Mutating a nanobody against a GNAT family N-acetyltransferase

The starting design was a 122-residue nanobody that sat against a GNAT family N-acetyltransferase from Planctomycetota, mainly through its CDR3 loop. All structures and binding outcomes here were computed, and none was measured in an experiment.

Target sequence: MASVKIDIVGMDELDLIVNLYGQIFQPPQDHAYFRRRLEAHRVSLMMVAELERRPVGFLVGYELRYTTYYAWLIGVLPDARRMGVASQLLEAQEAWCRENDYEMVRFECYNHHRPVLHVALSHGFSIVGIRYDSRTLGNLVIFEKQLREDTA

Starting design: QVQLQESGGGLVQAGGSLRLSCAASGSISSDDVMGWYRQAPGKEREFVATINYEGSTNYADSVKGRFTISRDNAKNTVYLQMNSLKPEDTAVYYCAVIDLSPSFSPIPSYYWGQGTQVTVSS

Predicted structure:
Amino acid sequence: MASVKIDIVGMDELDLIVNLYGQIFQPPQDHAYFRRRLEAHRVSLMMVAELERRPVGFLVGYELRYTTYYAWLIGVLPDARRMGVASQLLEAQEAWCRENDYEMVRFECYNHHRPVLHVALSHGFSIVGIRYDSRTLGNLVIFEKQLREDTA
Amino acid sequence: QVQLQESGGGLVQAGGSLRLSCAASGSISSDDVMGWYRQAPGKEREFVATINYEGSTNYADSVKGRFTISRDNAKNTVYLQMNSLKPEDTAVYYCAVIDLSPSFSPIPSYYWGQGTQVTVSS
């Protein structure tokens, strides 16, 4: 059984992110697009997922504000979907967030992507809002997950 | 990939009408939104109108009441009926297909046509 391997990557491996992004999103974006976004934030995270030594997925996120992490992008190549790659990326991101003392994870996605909604809810995210985008005619669902337990 | 082919642009006098069309081919989903944007010389590309598969629409304020967007789902073709044209409507008009479901992200994907020129003379 082939397993998904997930590694944290730095700016010296940004071309992996740029390449995967261009295969998943349109239009493609260059190194400068990602560098500007990542350098605008105190802390950022990039991970790459591999199946049988082939990069098939990635994530990018950053600190939105003190103790709140924003999961900006998780992308998986079409031919690697429905193999658990996105869920494993989400789980790796959450583990990293806990190790780095984040108390909250936030992300957003359009409601048309039903598998994403199911993955989010099954991983303990709560829907905290919905925003209609009249230009795209889409509903953007806002998710948050509290990582910190009450103690005292 | 999505490929888009626009047609129907041209020169028209103020007060006149034009109908643009755009056929989409390739990997098109019934969840995809179609639309029109325009870009005048020296200006940024601006939103004109969008329509989803079910026929829900949205229009820029500057074109409401004058422009009508419609689509033929069987042909994956979107239309823009432009009435009561003004010199200010002069621009290159771009067809767009908007994919709202590429991944875990608030970022939609846009596929663009090459554009068709609309020129409105006074």

Residues are numbered sequentially along each chain, without an antibody numbering scheme. In CDR3, binder F104 lay among target I74, A86, F107, V116 and V119, while binder residues 109 to 111 gathered around target Q26. CDR2 and framework residue F47 met a second patch, target S134 to L137.

The first mutant combined P102A and S103D. Both original residues touched target F25; the proline's backbone also hydrogen-bonded to target R81, and the serine to the backbone of target I74 and G75. For binding to the target, the pair was predicted to be detrimental. A102 kept the F25 contact but lost its hydrogen bond, while D103 formed a salt bridge with R81 and hydrogen bonds to target H113 and the V76 backbone. These mixed changes did not explain the decline.

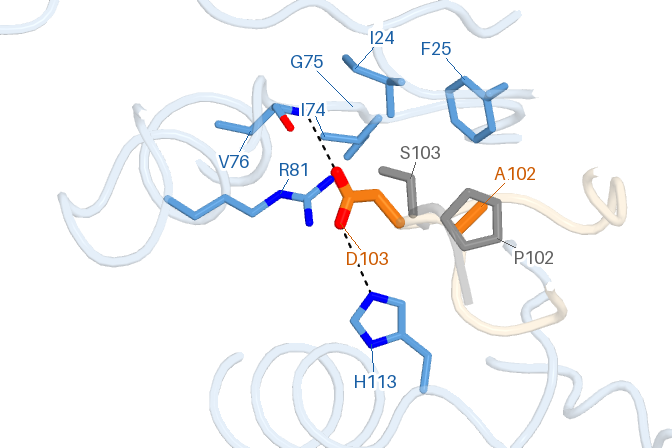
S103D and P102A near target F25, V76, R81 and H113, with old side chains gray, new ones orange and target residues blue. These views use one predicted model apiece and draw its polar contacts as dashes; the text follows the consensus of the predictions, so the two can differ.

The next mutant, also made from the starting design, carried T57Q and S101Y. Binder T57 only grazed target L137, and S101 rested against target H113. In the prediction, the pair appeared highly detrimental to binding. No reliable pose emerged. A tyrosine may have been too bulky beside H113, although its effect could not be separated from that of T57Q.

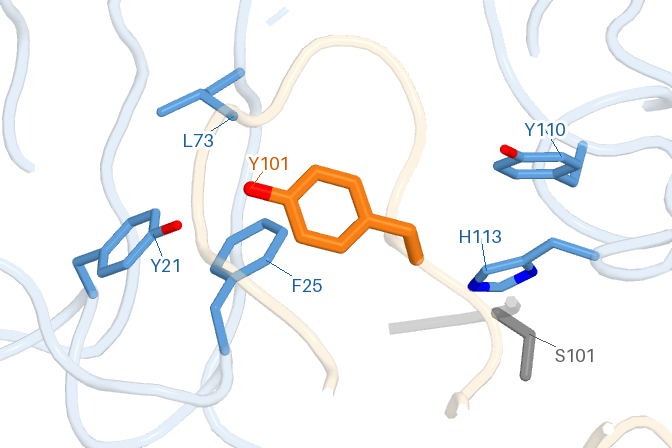
S101Y laid onto the earlier pose, near target F25, Y110 and H113.

P108L and Y110F altered the far end of CDR3, where binder P108 lay against target Y110 and the binder's own Y110 shared a backbone hydrogen bond with target Q26. The mutant showed a large loss of predicted affinity and could not be placed with confidence. Since phenylalanine can make the same backbone bond, losing the proline's restraint on the loop was the more plausible cause.

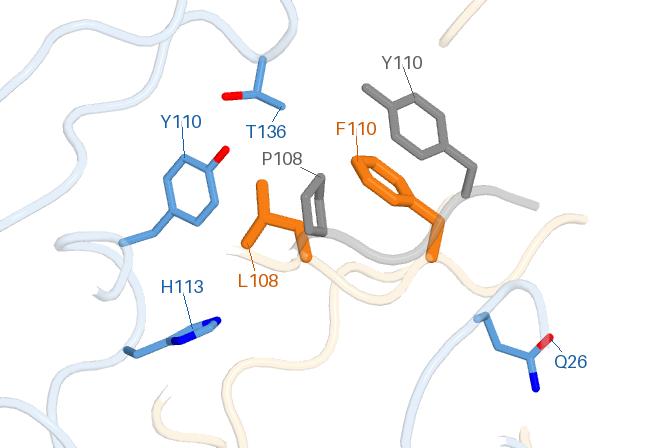
P108L and Y110F with target Q26, Y110, H113 and T136.

L100A and S103A shortened two side chains. Binder L100 had touched target Y110, H112 and T136, and S103 had bonded to the target backbone at I74 and G75. Given these mutations, the model expected diminished binding. The nanobody adopted a different pose, with A100 against target Y70 and A103 against target W72, suggesting that one or both original side chains had helped position the loop.

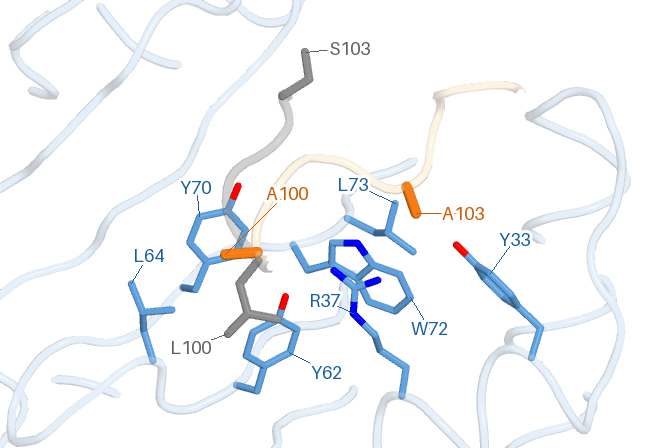
S103A and L100A near target Y70 and W72, with the old binder laid onto the new pose.

F104V and I107L exchanged one hydrophobic residue for another at two sites. Binder F104 occupied the pocket around target I74, F107 and V116, and I107 touched target F25, W72 and L73. The mutant was predicted to bind much less tightly than the best design so far, and it had no dependable pose. Valine, short and branched near the backbone, probably could not fill the pocket.

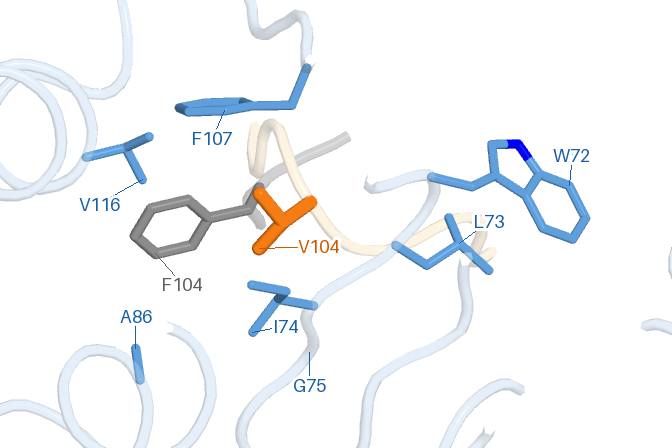
F104V laid onto the earlier pose, among target I74, A86, F107 and V116.

S56A and Y111D changed a serine that brushed target L137 and a tyrosine that leaned on target Q26. Together they made predicted binding far weaker, leaving no trustworthy structure. Because the serine had so little contact, the likelier cause was the replacement of a broad aromatic surface by a small charged group.

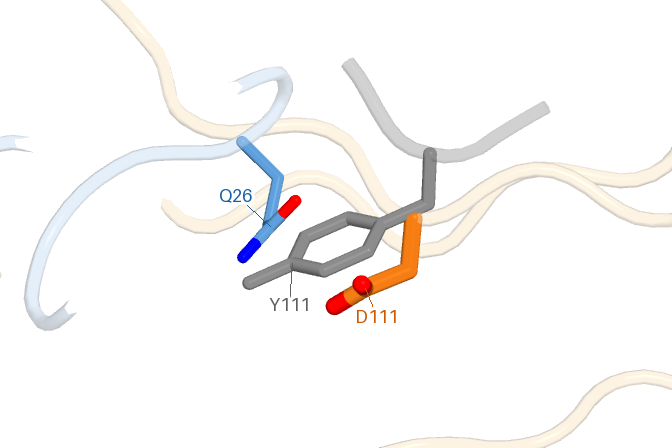
Y111D beside target Q26.

F104L was then paired with S109R. Binder F104 sat in its hydrophobic pocket, while S109 touched target F25 and Q26 and bonded to the Q26 backbone. For binding to the target, this combination was computed to be strongly detrimental. Without a reliable pose, this mutant alone could not distinguish a poorly filled pocket from crowding by the long arginine.

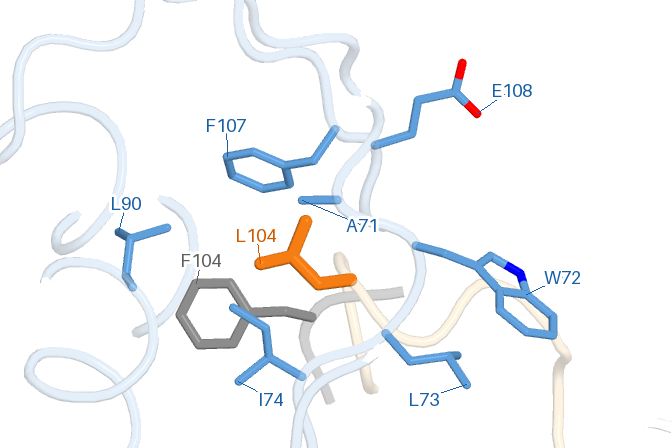
F104L laid onto the earlier pose, among target I74, L90 and F107.

T57E and I98P affected residues at the margin of the interface, T57 near target L137 and I98 near target R135 and T136. The pair appeared very detrimental to modelled binding, and no convincing pose was found. Such faint original contacts could hardly account for this. Proline may have distorted the base of CDR3, though the added charge could also have mattered.

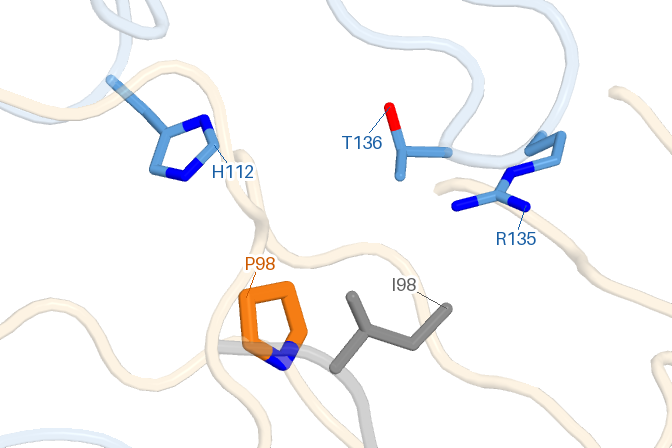
I98P with target H112, R135 and T136.

Another mutant joined T57V to F104L, again changing the threonine near target L137 and the phenylalanine beside target I74. Its predicted affinity was about level with that of the starting design, which was retained. V57 remained peripheral, while L104 kept the backbone hydrogen bond to I74 and touched target L90, F107 and V116. Leucine thus seemed adequate for the pocket, which cast suspicion on S109R in the earlier pairing.

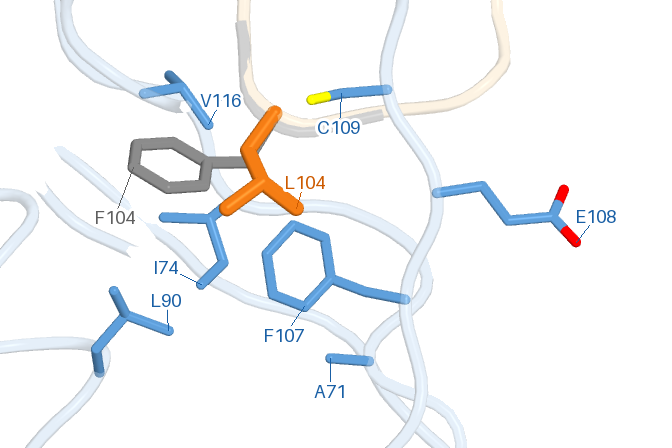
F104L among target I74, L90, F107 and V116.

S103R and F104V changed neighbors that both hydrogen-bonded to the backbone of target I74. Given this pair, the model expected greatly diminished binding and could not settle on a pose. Valine may again have underfilled the pocket, and arginine would have brought bulk and positive charge close to target R81.

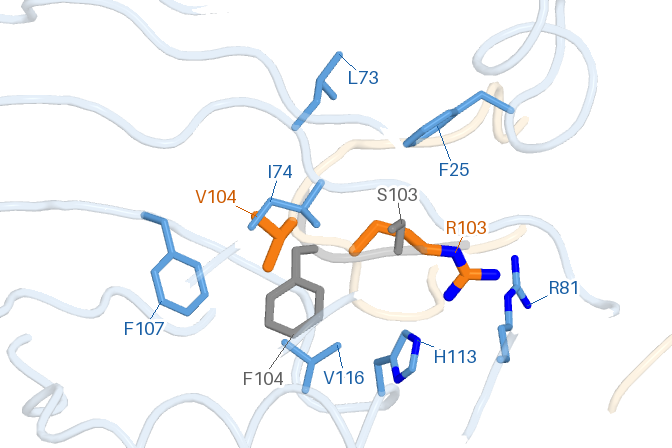
F104V and S103R laid onto the earlier pose, near target I74, R81 and F107.

V33P was combined with S103D. Binder V33, in CDR1, rested on target T136, and S103 bonded to target I74 and G75. The mutant was predicted to bind less tightly than the best design so far. D103 again reached target R81 and the V76 backbone, but P33 scarcely met T136. The weakened contact, or a proline's constraint on CDR1, may have been responsible.

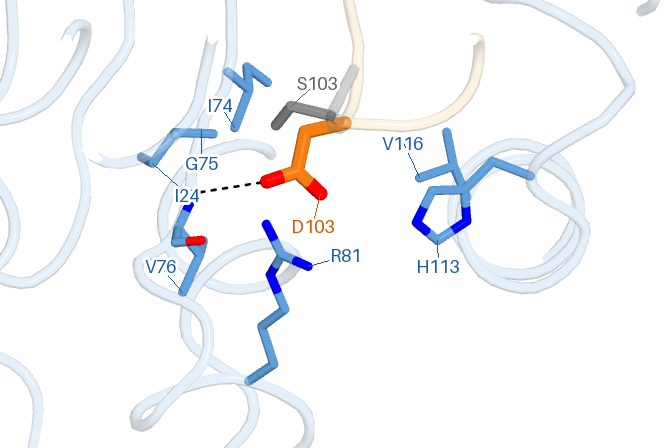
S103D with target G75, V76 and R81.

N58Y was next tried with S103D. Binder N58 touched target S134 and bonded to its backbone, as S103 did to that of target I74 and G75. The two mutations made predicted binding stronger, and this mutant became the best design so far. Y58 gave up the hydrogen bond but lay against both target S134 and R135. D103 formed its salt bridge with R81 and its bond to the V76 backbone. Since those aspartate contacts had also occurred in two poorer mutants, the tyrosine's broader packing plausibly contributed, but neither mutation was tested alone.

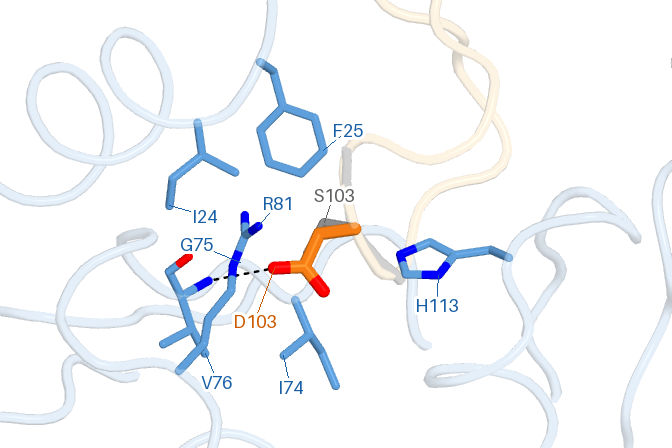
S103D near target F25, G75, V76 and R81.

On this new background, V33K and S109N replaced the valine on target T136 and the serine bonded to target Q26. For binding to the target, the pair was predicted to be beneficial, and both mutations were carried forward. K33 hydrogen-bonded to the backbone of target L137. N109 kept the bond to Q26 and restored a contact with target F25 that had lapsed in the preceding step. Either longer side chain may have helped by reaching more of the target.

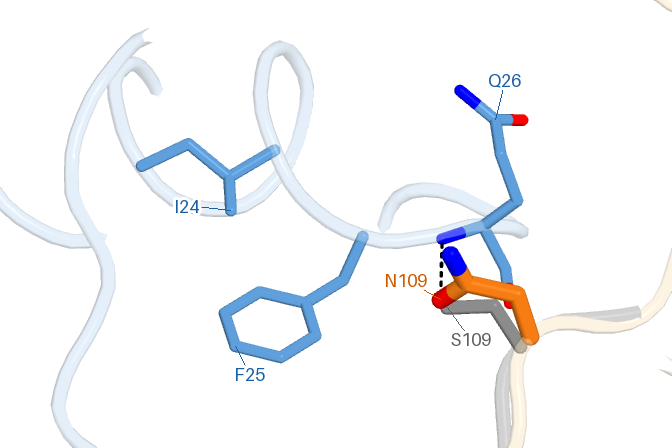
S109N with target I24, F25 and Q26.

P106A and I107L followed. Binder P106 now touched target W72, E108 and L140, and I107 touched W72. The mutations appeared inconsequential for predicted binding and were not kept. A106 lost W72 but gained a backbone hydrogen bond with E108, while L107 touched W72 and target L73. Alanine has a backbone NH that proline lacks, so a new bond may have offset lost packing and rigidity. The tolerance of L107 also pointed to F104V as the cause of their earlier joint loss.

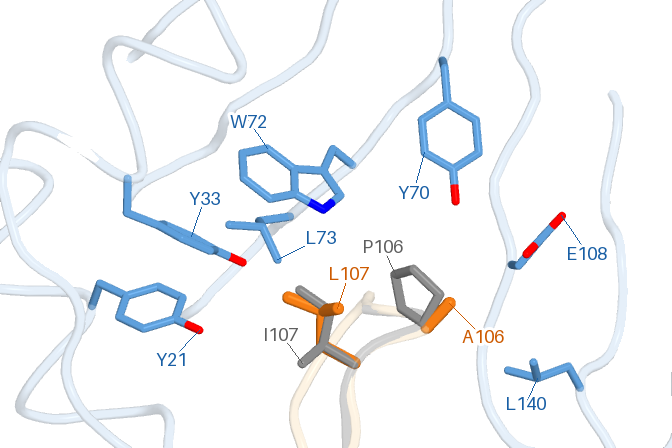
P106A and I107L with target W72, L73, E108 and L140.

T50V and P102A were made on the same background. Binder T50 touched target R135 and L137 and bonded to the R135 backbone, while P102 by then touched only target F25. The mutant showed a gain in predicted affinity and became the best design so far. V50 preserved the packing without the hydrogen bond, and A102 stayed on F25, so the contacts offered no clear explanation. Unlike in the first mutant, however, P102 had no bond to target R81 left to lose.

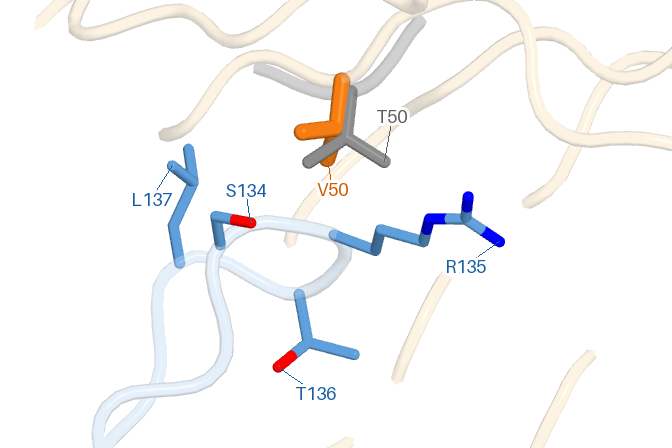
T50V beside target S134, R135, T136 and L137.

L100G and D103I replaced the leucine lying on target Y110, H112 and T136 and the aspartate paired with target R81. Given these mutations, the model expected sharply diminished binding, with no credible pose. Glycine would have removed packing and loosened the loop, and isoleucine could make none of the polar side-chain contacts available to serine or aspartate.

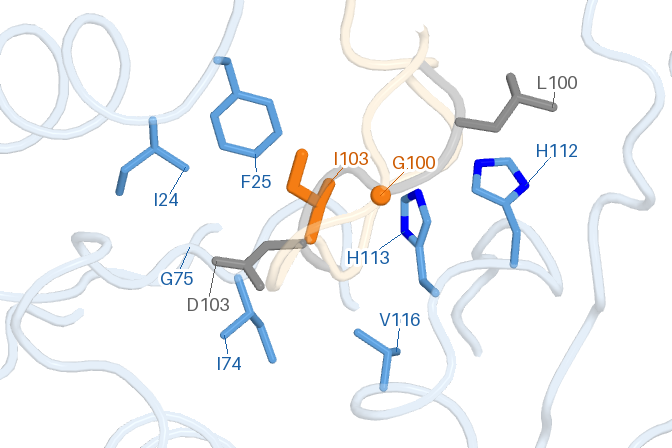
D103I and L100G with target F25, G75, H112 and H113.

The best design overall carried V33K, T50V, N58Y, P102A, S103D and S109N. It was predicted to bind far better than the starting design, and its interface was modelled with confidence.

Final design: QVQLQESGGGLVQAGGSLRLSCAASGSISSDDKMGWYRQAPGKEREFVAVINYEGSTYYADSVKGRFTISRDNAKNTVYLQMNSLKPEDTAVYYCAVIDLSADFSPIPNYYWGQGTQVTVSS

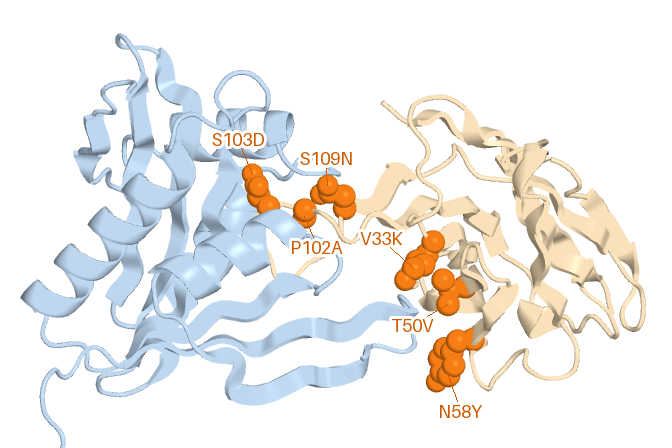
The final complex, with the target pale blue, the binder pale orange and side chains that differ from the start as orange spheres.

Taken together, the predictions favored a CDR3 anchored by a large hydrophobic residue at binder position 104, phenylalanine or leucine, in the pocket formed by target I74, L90, F107 and V116. Position 103 suited a small polar residue, with aspartate reaching target R81 in the best design. Leucine at 100 and proline at 108 covered target Y110, while asparagine or serine at 109 and tyrosine at 111 held target Q26. Along target S134 to L137, the favored binder combination was lysine at 33 for backbone hydrogen bonds, with valine at 50 and tyrosine at 58 for packing. Binder positions 106 and 107 tolerated modest changes.

The predictions disfavored mutants with valine at 104, arginine at 103 or 109, a nonpolar residue at 103, a shortened side chain at 100, tyrosine at 101, leucine at 108, aspartate at 111, or proline at 33 or 98. Because every mutation was tried with a partner, each of these preferences remained an inference from pairs.